Q: The target is the LeuA (2-isopropylmalate synthase) allosteric domain-containing protein from Dietzia.

Target sequence: MEQFTRTFTAAQAESHSPASSRTTTERRIHPYTRRFERPLPPAFAAESAGMTWRTFCSTYAPENGPLRLRDWNDRALGRGEHHFEAIFSTTCSDASAVRAQATASGAIAACSEMLHGLGYGIEIERFHQHHRGSTWATMLYCTTGGNPEGAWAIGLGENSAEASVKAMLSAVARLY

Starting minibinder: MKEAVLDALLDLIEPAREPVRELLELADREVLAVDIDGDVVVVEFDDGRTVTVRVVRADGSERVIVREQRR

Predicted complex (target, then binder):
């Protein structure tokens, strides 16, 4: 919301000054918007304003979190239920991995159960998902049970489930 | 996209889940974006349509308002 207000305010044509024709739209477009041709949620856009794409990704999709997605599988069980299996790497420099599984209606529910069982429980407070071709982005605002301060996180993937699971792992990295 | 969205709605805005499910099944179109925040779901389709699903709560009742806009 804030960035829309700035843009429109700056575009008023009542001034006699040539500088009044300049708007905030002449500033750099957020690198996320350049890539997906869609705005970030207003609060996320405001928090990340001015970042390069590299800084944005390293901040909101950190690679040094306690869990990184190595493998993700599902199998339909019928009646809208699926069995999910995951392999998570536990450090950037360690070959050790953890396996998790859950039966759930979808990947987010399954991943939430897996994370709670591993001691990395998160609560999703806001959900946004965009895609452009084969590139998907899931953006989450998450909290943990004992801390009212949450964090934005992003996951990028080749499909909805991959992007969503990666976003949840990014949230763990930002909250734990 | 359908499964992830419905999962999120179950936790975030449960009353919107069935209206959104019907929207996604009946549209026969690719969904480009879903935004869920507060009591509002916004869905954008590849034909330029945007559908807003809002849950309004008053006096122990819930109403689901669906509004379609075309760009």

A: All structures and binding effects here come from computation, not measurement.

Q: What does E30R+I36A do to the binder?

A: The predicted effect is negative. Loop residue E30 hydrogen-bonds to target H131, which arginine hardly reaches. In the first strand, A36 keeps the backbone bond to target F127 but loses isoleucine's packing against it. The pose shifts, and the starting sequence remains the working design.

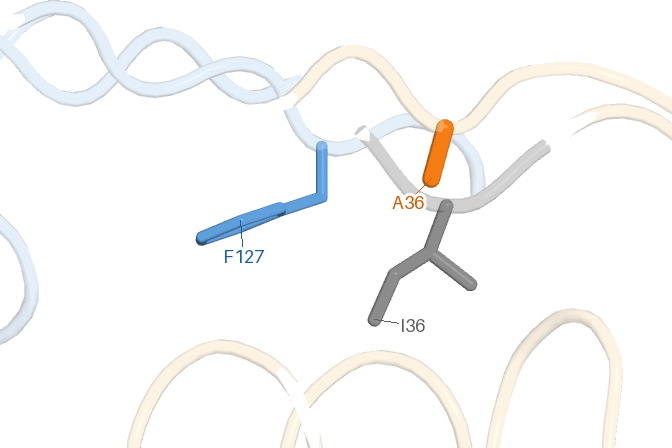
I36A beside target F127, with the old side chain gray, the new one orange and target residues blue. Throughout, dashed lines are the polar contacts of just the one model drawn; the text follows the consensus of the predictions, so the two can differ.

Q: What about L12V+V34P?

A: The predicted effect is strongly negative, with no reliable placement on the target. Loop residue L12 normally rests against target E125 and R126, while V34 pairs backbone to backbone with target Q129. Proline lacks an amide hydrogen, so it may disrupt that strand pairing.

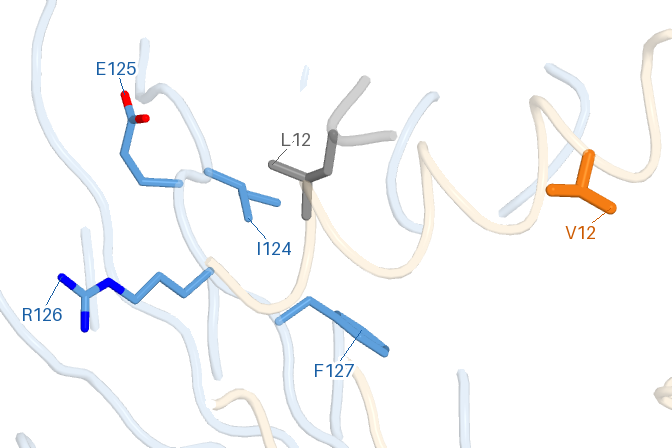
L12V overlaid on the earlier pose, near target I124, E125, R126 and F127.

Q: And V34R+I36Y, both in the first strand?

A: This has a large negative predicted effect, leaving the binding mode unresolved. The original residues pair with target Q129 and F127. Two bulkier side chains on the same face of the strand may not fit.

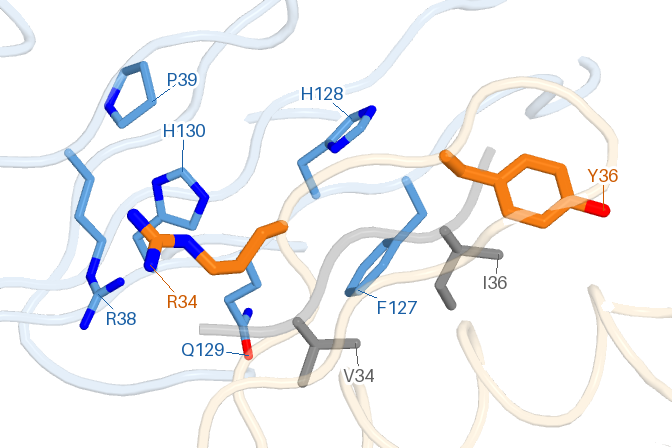
V34R+I36Y overlaid on the earlier pose, near target F127, H128, Q129 and H130.

Q: How does L32H+I36V fare?

A: Its predicted effect is negative. Both positions keep their backbone bonds, H32 adds packing on target H131, and V36 still touches target F127. The contacts don't explain the decline.

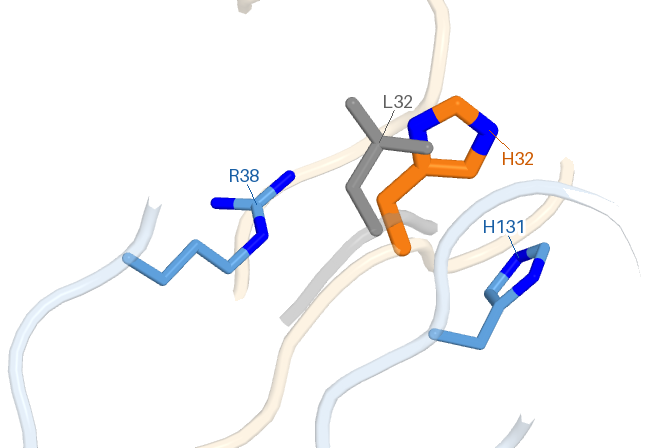
L32H with target R38 and H131.

Q: What happens with D7F+V31K+I36M?

A: The predicted effect is sharply negative, and no trustworthy pose emerges. In the binder's first helix, D7 hydrogen-bonds to target S105 and the backbone of G106, I108 and A109. Phenylalanine cannot do that, though the swaps facing target H131 and F127 may also contribute.

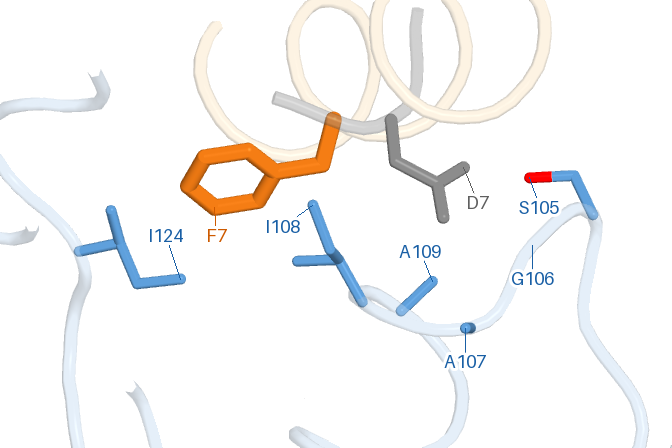
D7F beside target S105, G106, A107, I108 and A109.

Q: How about L32Y+A33L?

A: Negative is the predicted effect here. Y32 loses the backbone pairing with target H131. L33 sits against target R38 and H130 as alanine does, but binder D35 loses its bond to H130. The larger residues may loosen this end of the strand.

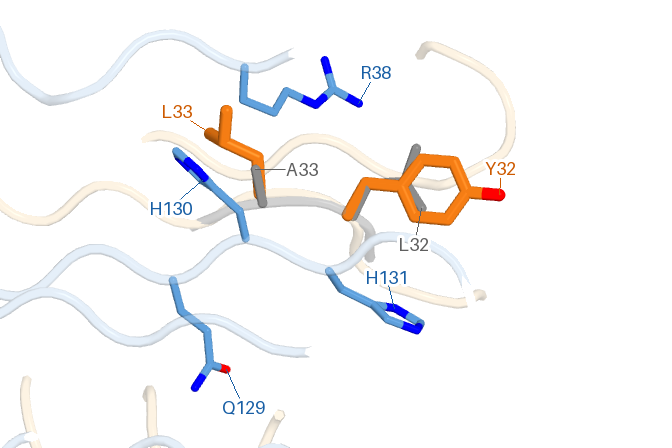
L32Y+A33L with target R38, Q129, H130 and H131.

Q: And E30W+A33L?

A: The pair has a strongly negative predicted effect and cannot be placed with confidence. Tryptophan removes the carboxylate that bonds to target H131, and leucine adds bulk near target R38 and H130. Either could be responsible.

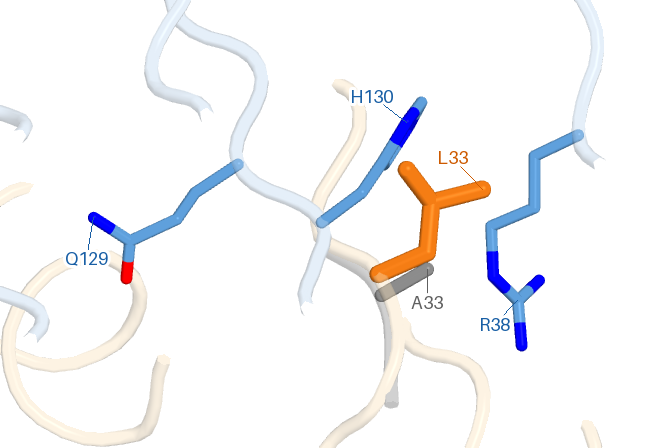
A33L overlaid on the earlier pose, near target R38, Q129 and H130.

Q: What comes of V31E+V34T+I36Y?

A: The predicted effect is negative by a wide margin, without a dependable pose. The original residues make backbone bonds to target H131, Q129 and F127. Putting polar groups at all three hydrophobic positions may unsettle that pairing.

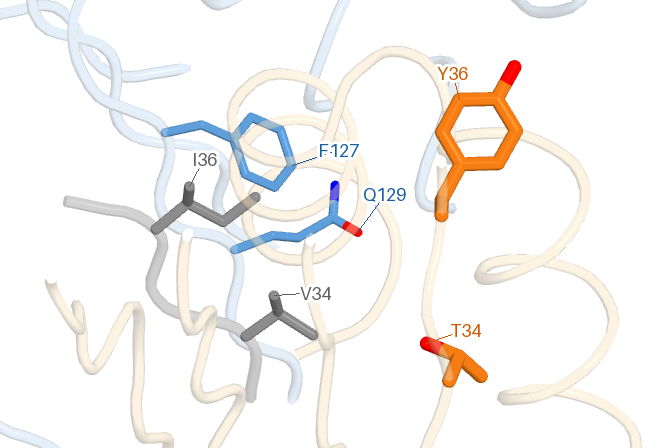
V34T+I36Y overlaid on the earlier pose, near target F127 and Q129.

Q: What does D35V+E44T do?

A: It has a large negative predicted effect, and the pose becomes uncertain. D35 hydrogen-bonds to target H128 and H130, while E44, in the second strand, forms a salt bridge with target R38. Valine cannot supply those side-chain bonds, nor threonine the charge.

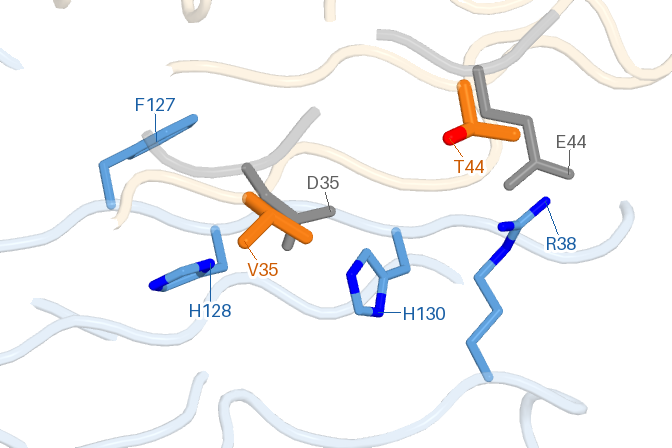
D35V+E44T overlaid on the earlier pose, near target R38, H128 and H130.

Q: And L12E+V31A+E44K?

A: Again the predicted effect is strongly negative, with no convincing complex. The swaps put an acid near target E125, shrink a loop residue bonded to target H131, and set a positive charge opposite target R38. Repulsion is a plausible cause.

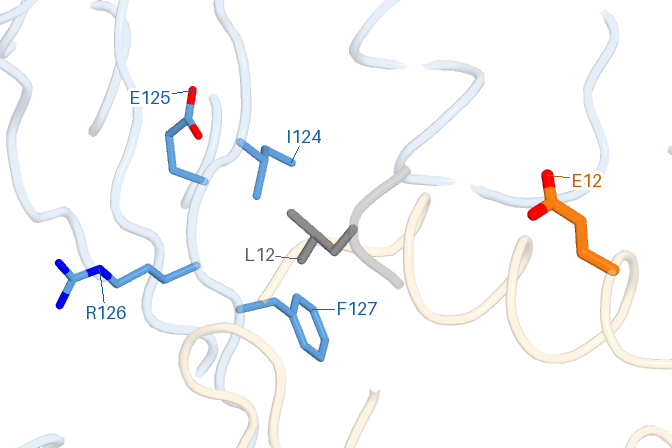
L12E overlaid on the earlier pose, near target I124, E125, R126 and F127.

Q: How does A33S+I36L turn out?

A: Its predicted effect is heavily negative. S33 keeps contact with target H130 but not R38, while L36 retains both interactions with target F127. The pose shifts, breaking binder D7's bond to target S105 and binder E30's to target H131. Side-chain shape along this strand seems to matter.

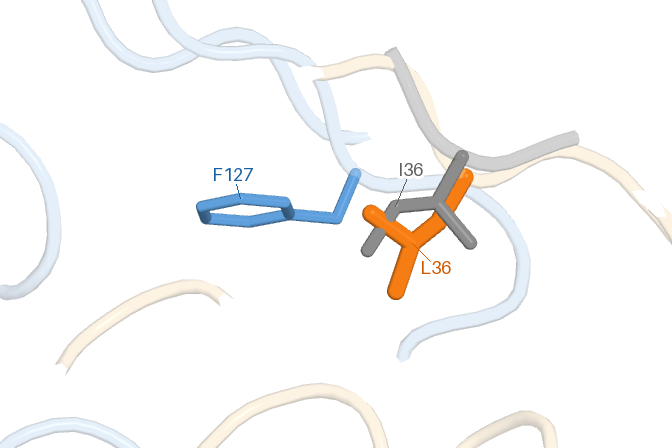
I36L beside target F127.

Q: What about A4R+E44D?

A: The predicted effect is neutral, so the working design stays. Helix residue A4 only grazes the target, whereas arginine lies against target H82. D44 keeps the salt bridge to target R38 and adds packing. As the pose moves, binder M1 leaves target Q129 and W136, perhaps offsetting the gains.

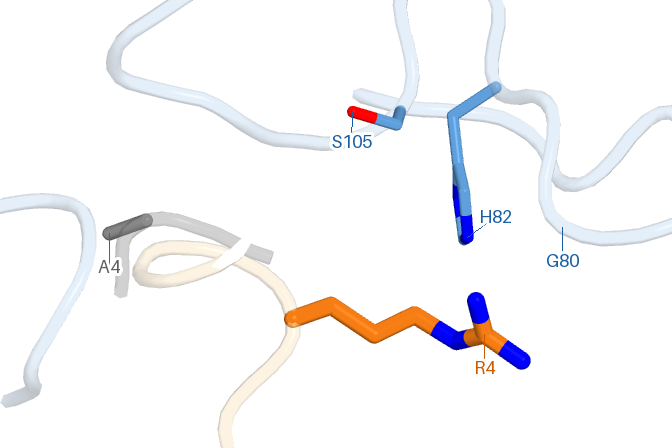
A4R near target G80, H82 and S105, with the old binder overlaid on the new pose.

Q: And D37E+V66I?

A: The predicted effect is positive, and this becomes the working design. At position 37, the longer glutamate gives up a salt bridge with target R126 but still packs there, and now touches and hydrogen-bonds to target H128. That reach may help. Position 66, in the fourth strand, makes no lasting target contact either way, though its contribution cannot be excluded.

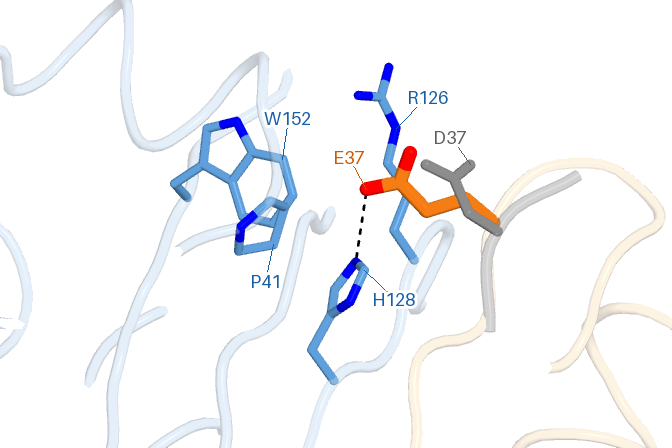
D37E with target P41, R126, H128 and W152.

Q: On that background, what does A8G+L12M+D35S do?

A: These swaps have a positive predicted effect and join the working design. Glycine gives up the helix's alanine contact with target F127, but binder L9 and V34 pack there in a shifted pose. M12 holds target I124 and E125 while releasing R126. S35 bonds to target H128 but no longer H130. Repacking around F127 may outweigh these losses.

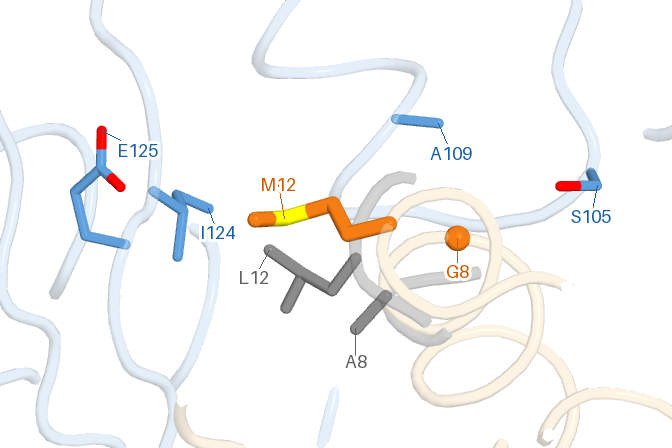
A8G+L12M near target S105, A109, I124 and E125, with the old binder overlaid on the new pose.

Q: And adding D11T+E44D?

A: Positive is the predicted effect, so both are kept. Loop position 11 has no persistent target contact before or after. D44 again adds packing to the salt bridge with target R38. The pose adjusts: binder M1, A4 and D7 gain packing on target Q129, S160 and G106, respectively, while L9 leaves F127. E44D also appears in the neutral design, so it cannot simply take the credit.

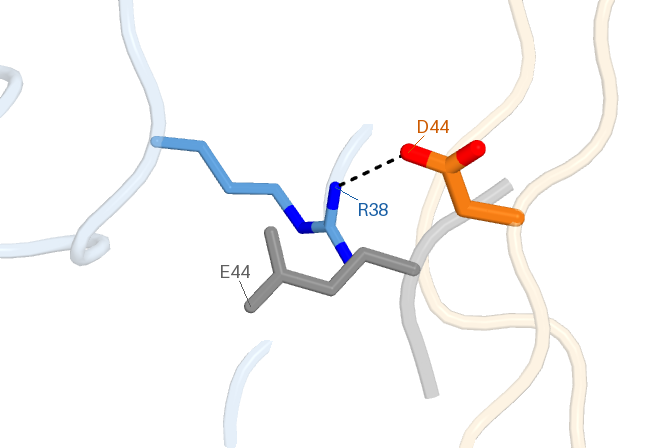
E44D beside target R38.

Q: Which design is best overall?

A: The working design, carrying A8G+D11T+L12M+D35S+D37E+E44D+V66I, has a confidently modelled interface and a large positive predicted effect relative to the start.

Final sequence: MKEAVLDGLLTMIEPAREPVRELLELADREVLAVSIEGDVVVVDFDDGRTVTVRVVRADGSERVIIREQRR

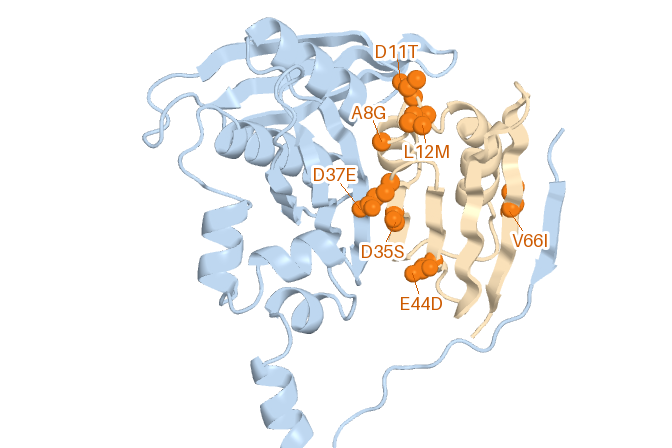
The final complex, with the target pale blue, the binder pale orange and changed side chains as orange spheres.

Q: What does this target want from a binder?

A: The predictions favor a strand whose positions 32, 34 and 36 pair with the backbone of target H131, Q129 and F127. They favor keeping leucine, valine and isoleucine there, with a small alanine at 33 against target R38 and H130.

Polar partners surround that strand: glutamate at 30 for target H131, serine at 35 and glutamate at 37 for target H128, and an acid at 44 for target R38. In the helix, aspartate at 7 suits the target backbone from A107 to A109, while methionine at 1 covers target Q129 and W136.

Because every design combines swaps, individual preferences remain inferences. The predictions argue against proline or added bulk in the pairing strand, replacing I36, and removing the acids at 7, 30 or 44.